The target is N-(5'-phosphoribosyl)anthranilate isomerase from Planctomycetia.

Target sequence: MKQLFQTKVCGITSITDARICVEAGVDAIGLNFFPESPRSISPELAITIAEAVRGKIKLVGLFVNETPKVIRDLHAAVGFDYVQLHGDEDPYYLKNLSPLPLIKAFRCQSNHPATIIDYLGACTTLDVTLQAILLDAYQPGTYGGTGHQLDWETLDLQTSTFGGLPIILAGGITDENVIDAITSARPQAIDTASGVESAPGRKDRDKVQRFSERARLTFDSPENT

Starting minibinder sequence: SVLDFMTPGQRERYLSLRDRLYERFGADEVDMFFEEDLNPEDYKGLDPDQFEDYLKDLFFENM

Structure prediction before any mutation:
């Protein structure tokens, strides 16, 4: 099985922030191309960022129901290591992107585990290979606290619930809670966006450094089982 | 209803953004998100442009 990254910082909007992530030892950065997002960037800026950090960090292109042609053109121009699909793209859509290295994201608020399992079964039937799934578990409001948010303490992602695919946990993850998120949910990778920012689309150097260091130490700490 | 606490200008921006998000994320996901996460105390007093920015920051916090 190909090794996925362990840490991803999404929503990189500048060379400065990309370099902050490289210096902090972050494994991957996300480049967002969905225009409604405050973290959206142009293809020209994405190329510039990629040139500045090529070979030093993994690049993940994030799209929401974009046409396969646009995704392929951007992949060719930028050179993504992964393509993350964060909309309601169905398995037939994913087949049109083969053999790009795909990550499919699910918002857990609207996707029960059985729905995700059915989706992955359809992918298998269509011979669609995913590199990982991303579970977007955060619901804004009181952190740690209420009815529709996944409870990290009751979720164990080390199980084979999703066909043994690597699972990237996202949603409300910060430098302050990343240790708890990893130890409670036990994902194969962790993702943050606003949780390490000083403002939307601007990364905070100290928060990124703490996020990366704490995640690395926690993933490296054997639960020795 | 989430609409009950919005000014007319805020309501117009909410409905416009909601409908665009429906096309990409599905109506159930979008409605559930805003029903659970909008708090009138957080957006009282925002003009329509500020309110739309607030909605986007909230919805896209992890993207």
């Amino acid at each position: 099985m190909k090794q996925l990254f362990q840490t991803k910082v999404c929503g990189i909007t500048s060379i400065t922030d990309a370099r902050i992530c490289v210096e902090a030892g972050v494994d991957a950065i996300g480049l967002n191309f969905f225009p409604e997002s405050p973290r959206s960037i142009s293809p020209e800026l994405a190329i510039t960022i990629a040139e500045a950090v090529r070979g030093k960090i993994k690049l993940v292109g994030l799209f929401v129901n974009e046409t396969p042609k646009v995704i392929r053109d951007l992949h060719a121009a930028v050179g993504f290591d992964y393509v993350q699909l964060h909309g309601d793209e169905d398995p037939y859509y994913l087949k049109n992107l083969s053999p790009l290295p795909l990550i499919k994201a699910f918002r857990c608020q609207s996707n029960h585990p059985a729905t995700i399992i059915d989706y992955l079964g359809a992918c298998t039937t269509l011979d669609v290979t995913l590199q990982a799934i991303l579970l977007d578990a955060y619901q804004p409001g009181t952190y740690g606290g209420t009815g529709h948010q996944l409870d990290w303490e009751t979720l164990d992602l080390q199980t084979s619930t999703f066909g043994g695919l690597p699972i990237i946990l996202a949603g409300g993850i910060t430098d302050e809670n990343v240790i708890d998120a990893i130890t409670s949910a036990r994902p194969q990778a962790i993702d943050t966006a606003s949780g390490v920012e000083s403002a939307p689309g601007r990364k905070d150097r100290d928060k990124v450094q703490r996020f990366s260091e704490r995640a690395r130490l926690t993933f490296d700490s054997p639960e020795n089982t | 209803s989430v609409l009950d606490f919005m000014t007319p200008g805020q309501r117009e921006r909410y409905l416009s953004l909601r409908d665009r998000l429906y096309e990409r994320f599905g109506a159930d996901e979008v409605d559930m998100f805003f029903e659970e996460d909008l708090n009138p105390e957080d957006y009282k007093g925002l003009d329509p442009d500020q309110f739309e920015d607030y909605l986007k920051d909230l919805f896209f916090e992890n993207m």

All structures and binding outcomes described here are predicted by computation, and none has been measured.

## Step 1: Glu61Ala

Binder Glu61, in the C-terminal loop, becomes alanine. The glutamate rests against target Tyr138, while its backbone hydrogen-bonds to target Ser194.

The variant is a far better predicted binder and becomes the best design so far. Ala61 keeps the bonds to Ser194 but leaves Tyr138, and binder Asp37 loses contact with target Pro140. The useful part of this position is probably its backbone, which may settle more easily without a long, charged side chain.

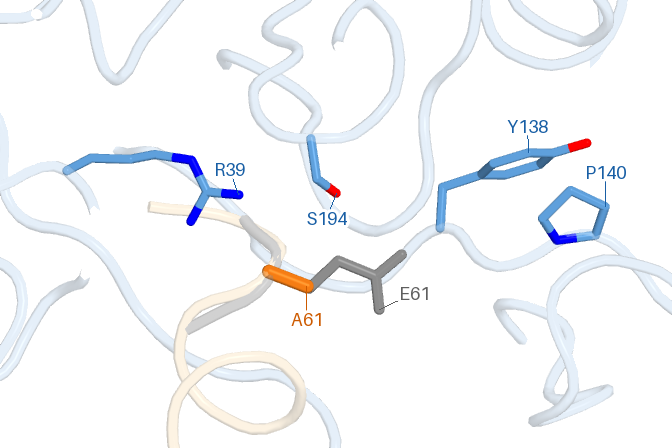
Glu61Ala, with the old side chain in gray, the new one in orange, and target Arg39, Tyr138, Pro140 and Ser194 in blue. Each close-up shows one of several predicted models, with close polar atoms joined by dashes; the description keeps to bonds found in a majority of the models.

## Step 2: Arg24His

In helix 1, histidine replaces binder Arg24. The arginine lies against target Phe34, Val64 and Asn65 and hydrogen-bonds to the Val64 backbone. Its own backbone bonds to target Asn65 and Asp88.

This gives a better predicted binder, and the change is carried forward. His24 keeps the packing with Phe34 and Val64 and the backbone bond to Asp88, while its side chain now hydrogen-bonds to Asn65. A compact ring with polar nitrogens may suit this partly hydrophobic, partly polar patch better than a flexible arginine.

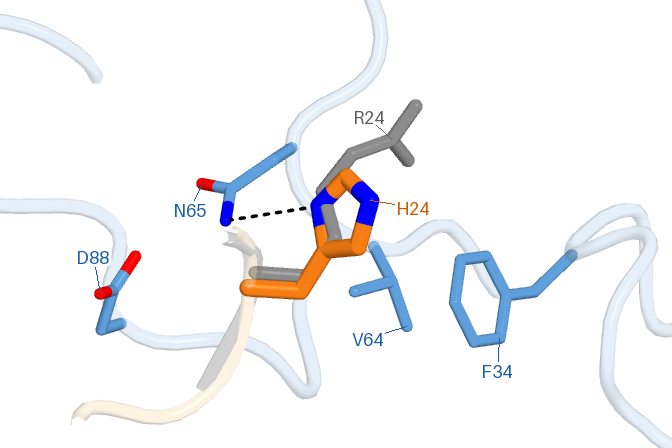
Arg24His beside target Phe34, Val64, Asn65 and Asp88.

## Step 3: Glu35Asp

Binder Glu35, in helix 2, has no lasting contact with the target and is shortened to aspartate.

Predicted binding is about the same, so Glu35 stays. The aspartate does not engage the target either, and keeping the same charge away from the interface plausibly alters little.

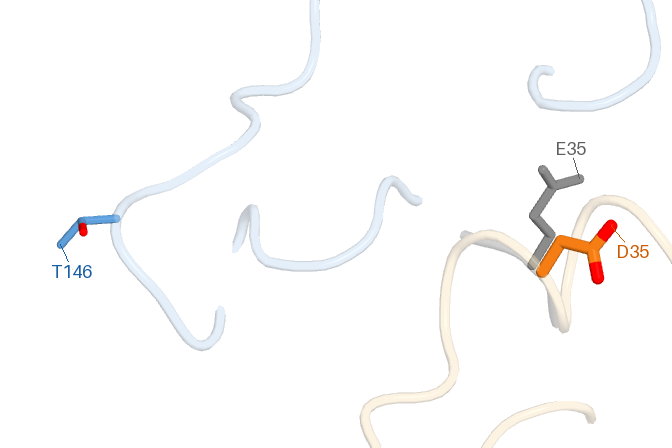
Glu35Asp, shown with target Thr146.

## Step 4: Leu38His

Histidine takes the place of Leu38, a binder loop residue with no regular partner on the target.

The result is neither a better nor a poorer predicted binder, and the change is set aside. His38 finds no partner either. A hydrogen bond appears between the backbone of binder Met32 and target Gln109, without evident benefit.

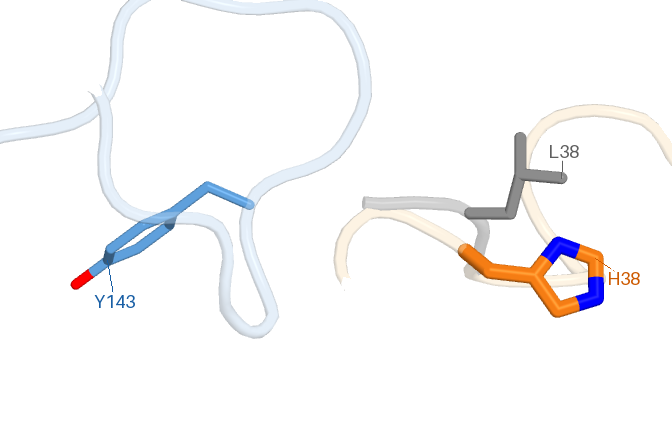
Leu38His, shown with target Tyr143.

## Step 5: Phe33Arg

Phe33, in the binder's helix 2, only grazes target Arg107 and Gln109. Here it becomes arginine.

The variant is a poorer predicted binder than the best design so far, which keeps Phe33. Arg33 puts a positive charge near target Arg107, and binder Phe59 stops packing against that same residue. Repulsion between the arginines is a likely cause, perhaps compounded by the disturbed packing next door.

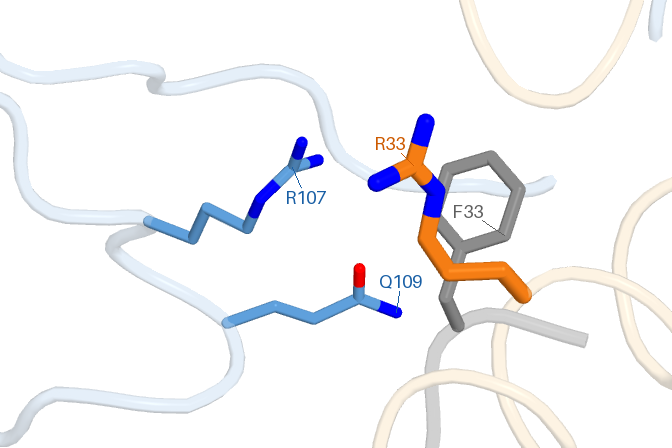
Phe33Arg near target Arg107 and Gln109.

## Step 6: Tyr22Arg

Binder Tyr22, in helix 1, makes no sustained contact with the target and is changed to arginine.

A better predicted binder results, so Arg22 joins Ala61 and His24 in the best design so far. The arginine has only marginal contact with target Asp88. Longer-range attraction to that carboxylate could help, but the contacts alone do not explain the gain.

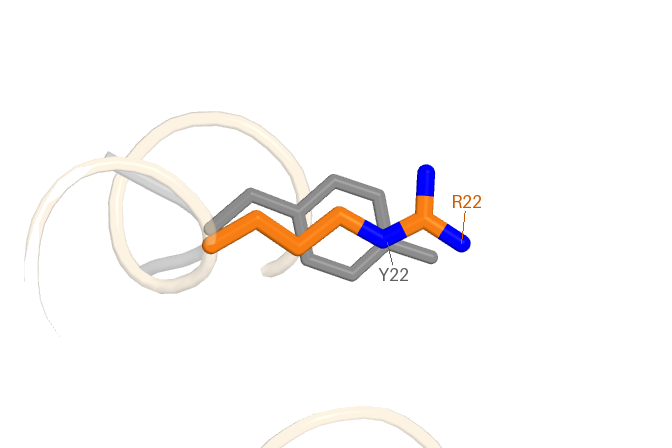
Tyr22Arg, with no target residue near enough to be drawn.

## Step 7: Phe25Tyr

Binder Phe25, in helix 1, nestles against target Phe34, Val64 and Gly87. Changing it to tyrosine adds a hydroxyl to the ring.

That makes a far poorer predicted binder, and Phe25 is retained. Tyr25 still meets Val64 and Gly87 but trades Phe34 for target Arg107. Binder Phe59 loses its backbone hydrogen bond to Arg107, and binder Met32 parts from target Ser110. A hydroxyl is costly to bury without a partner, so it may push the ring out of its hydrophobic seat.

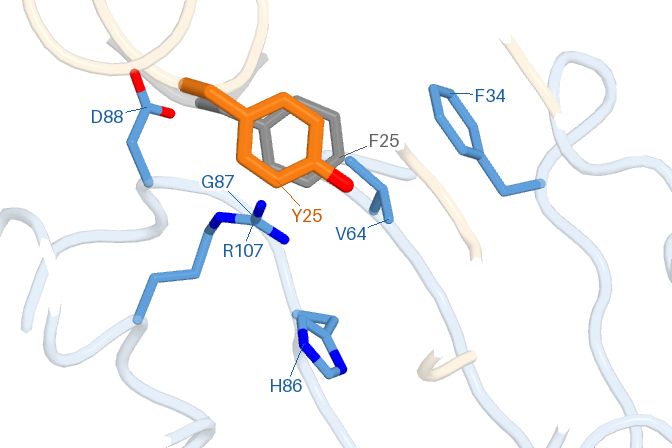
Phe25Tyr among target Phe34, Val64, His86, Gly87, Asp88 and Arg107.

## Step 8: Lys56Asp

In helix 3, binder Lys56 forms a salt bridge with target Glu36 and leans on target Pro38. Aspartate shortens the side chain and reverses its charge.

The variant is a much poorer predicted binder and is dropped. Asp56 makes neither interaction and merely brushes Glu36, while binder Asp37 loses touch with target Pro140. The likely problem is that an acid now faces an acid where opposite charges were paired.

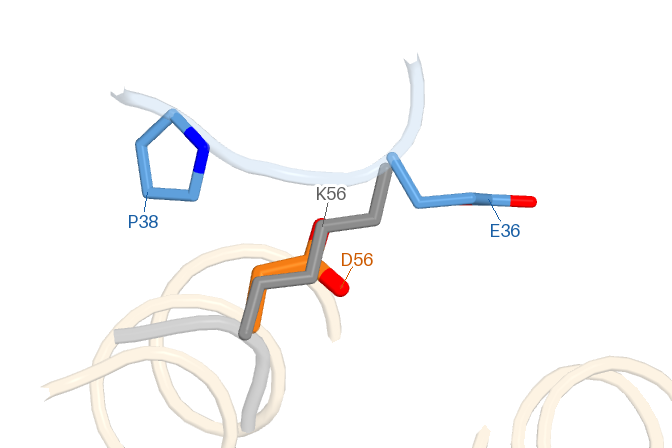
Lys56Asp with target Glu36 and Pro38.

## Step 9: Phe59Val

Valine replaces binder Phe59, a helix 3 residue that lies against target Arg107 and hydrogen-bonds to it through the backbone.

The design becomes a far poorer predicted binder, so Phe59 stays. Val59 has no stable hold on the target. New hydrogen bonds from binder Asp37 to target Gly141 and from binder Met63 to target Arg39 do not compensate. An aromatic face is a good partner for arginine, and valine is probably too short to substitute, besides being less comfortable in a helix.

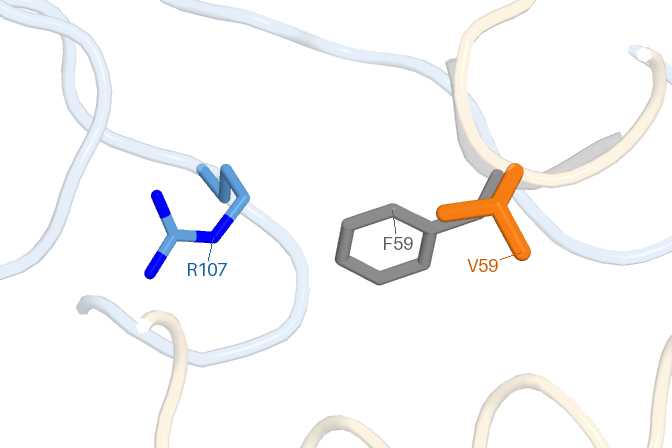
Phe59Val beside target Arg107.

## Step 10: Met63Gly

The binder's last residue, Met63, touches target Leu62 and His86, and its backbone hydrogen-bonds to target Asn32. Glycine removes the side chain.

This variant is a much poorer predicted binder and is not kept. The bond to Asn32 survives, but the contacts with Leu62 and His86 vanish. That suggests the long, nonpolar methionine anchors the tail in a way the backbone alone cannot.

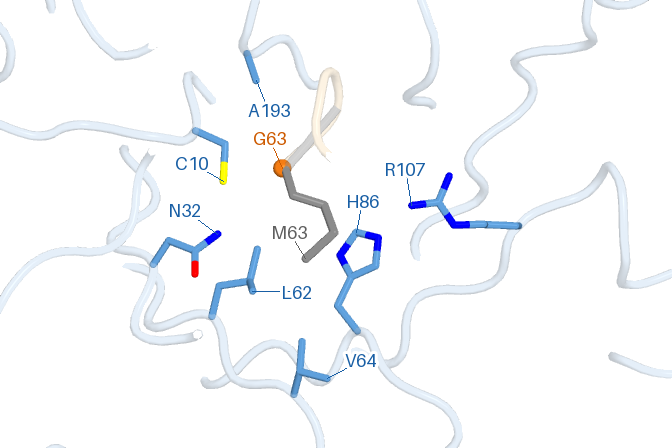
Met63Gly with nearby target residues, including Asn32, Leu62 and His86.

## Step 11: Phe25Asn

Binder Phe25, whose ring contacts target Phe34, Val64 and Gly87, now becomes the smaller, polar asparagine.

The outcome is a far poorer predicted binder, and the best design so far is unchanged. Asn25 only skims the patch. Its neighbor His24 also loses its packing with Val64 and hydrogen bonds to target Asn65 and Asp88, although other contacts form nearby. Taken with Phe25Tyr, this suggests that the site needs a large, wholly nonpolar side chain, which may also steady His24.

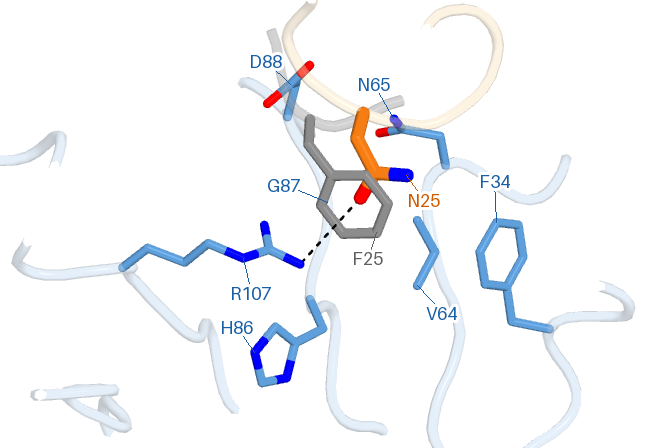
Phe25Asn with surrounding target residues, including Phe34, Val64, Asn65, Gly87 and Asp88.

## Step 12: Ala61Ser

Binder Ala61, held to target Ser194 by backbone hydrogen bonds, is changed to serine.

The two designs are comparable predicted binders, so alanine remains. Ser61 makes the same backbone bonds and its hydroxyl adds no contact, consistent with a position that mainly needs to be small.

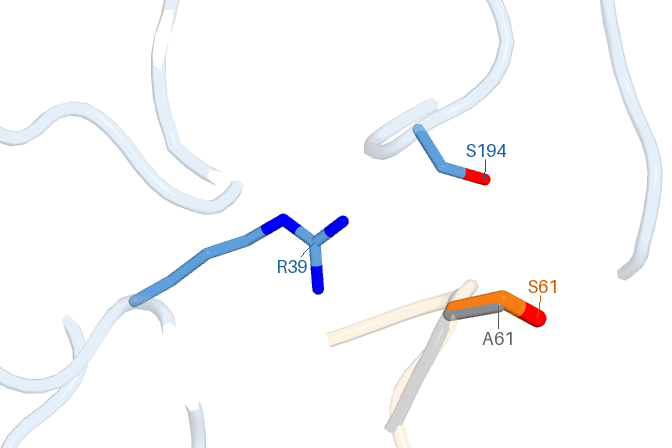
Ala61Ser with target Arg39 and Ser194.

## Step 13: Glu29Leu

Leucine replaces binder Glu29 in helix 2. The glutamate sits against target Arg107 and Ser110, forming a salt bridge with the first and a hydrogen bond with the second.

As a predicted binder the variant is about equal, and Glu29 is kept. Leu29 still touches Arg107 but makes neither polar bond. Those bonds may gain little over interactions with water, or leucine's nonpolar contact may offset their loss.

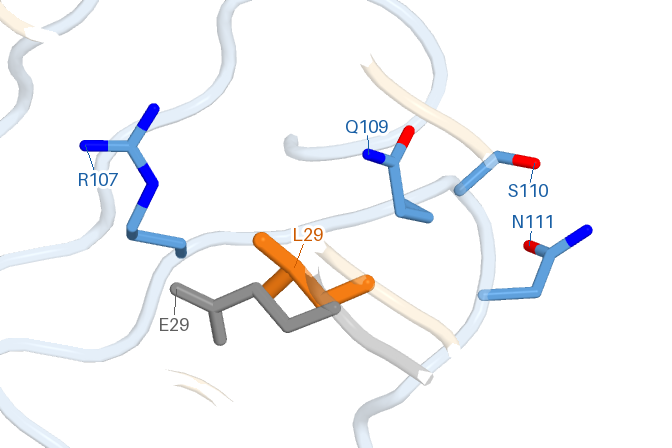
Glu29Leu near target Arg107, Gln109, Ser110 and Asn111.

## Step 14: Leu17Gly

Binder Leu17, in helix 1, has only a glancing contact with target Glu36. It is changed to glycine.

The change yields a far poorer predicted binder and is discarded. Gly17 does not engage the target, and binder His24 loses its side-chain hydrogen bond to target Asn65. Leucine's slight direct contact hardly explains so large an effect. More likely, glycine destabilizes the helix or the internal packing that positions His24 and Phe25.

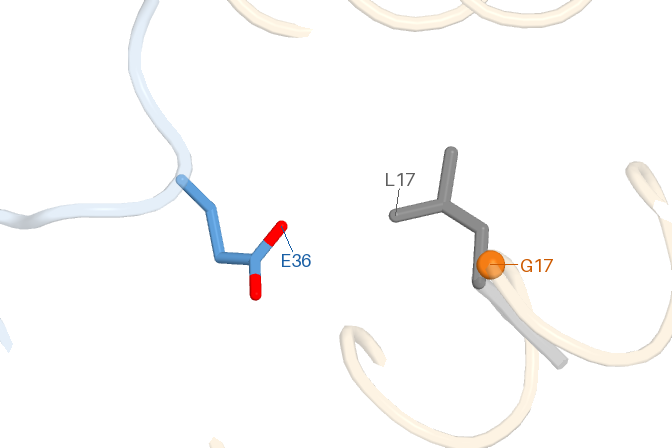
Leu17Gly, shown with target Glu36.

## Step 15: Ala61Pro

Proline is substituted for binder Ala61, whose contacts are its backbone bonds to target Ser194.

This is a much poorer predicted binder, so Ala61 stays. Pro61 keeps the Ser194 bonds and presses against target Tyr138, as glutamate did. Among shifts elsewhere, binder His24 loses its backbone bond to target Asp88 and binder Phe25 leaves target Gly87. The ring's bulk and restricted backbone geometry may alter how the whole binder sits.

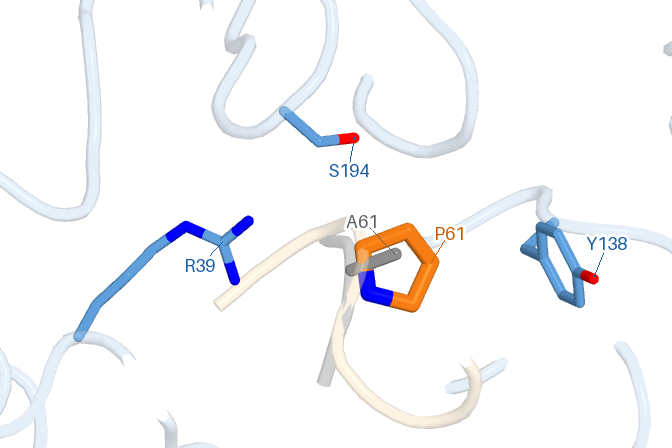
Ala61Pro with target Arg39, Tyr138 and Ser194.

## Step 16: Phe60Tyr

Binder Phe60, in helix 3, becomes tyrosine. The phenylalanine fits against target Phe34, Glu36, Ser37 and Pro38, with a backbone hydrogen bond to target Arg39.

Tyrosine makes a far poorer predicted binder and is not adopted. Tyr60 retains all those contacts, so they do not explain the drop, although binder His24 loses its side-chain bond to target Asn65. Possibly the site is too snug for a hydroxyl, or buries it without a partner.

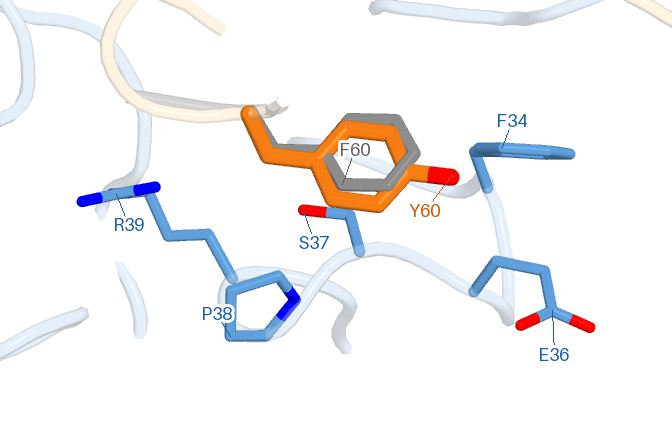
Phe60Tyr among target Phe34, Glu36, Ser37, Pro38 and Arg39.

## Step 17: Ala61Gly

Glycine removes the methyl group of binder Ala61, which meets target Ser194 through its backbone.

Predicted binding is essentially unchanged, and alanine is retained. Gly61 preserves the Ser194 bonds. Since glycine, alanine and serine perform alike, the gain in step 1 probably comes from removing glutamate rather than from anything particular to alanine.

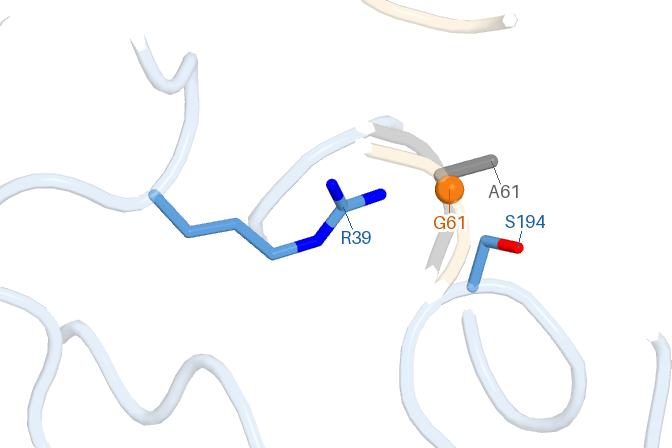
Ala61Gly with target Arg39 and Ser194.

## The resulting design

The best design overall carries Tyr22Arg, Arg24His and Glu61Ala. It is a far better predicted binder than the start, and its interface is modelled with confidence.

Final sequence: SVLDFMTPGQRERYLSLRDRLREHFGADEVDMFFEEDLNPEDYKGLDPDQFEDYLKDLFFANM

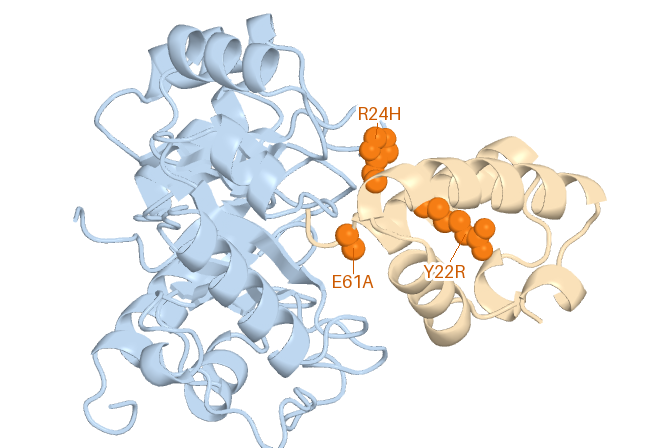
The final complex, with the target in pale blue, the binder in pale orange and the side chains that differ from the start as orange spheres.

## What this target wants from a binder

The predictions favor an interface built on large nonpolar side chains: binder Phe25 against target Phe34 and Val64, Phe59 against target Arg107, Phe60 beside target Phe34 and Pro38, and Met63 against target Leu62 and His86. Smaller replacements at 25, 59 and 63 are strongly disfavored, as is tyrosine at 25 or 60.

Around these anchors, they favor histidine over arginine at binder position 24, a positive side chain at 56 facing target Glu36, and a small residue at 61 whose backbone bonds to target Ser194. Leucine at 17 and arginine at 22 are preferred despite little direct contact, while positions 29, 35 and 38 tolerate the changes tried.

The predictions argue against an acid at binder position 56, a positive charge at 33 beside target Arg107, glutamate or proline at 61, and glycine at 17 within helix 1.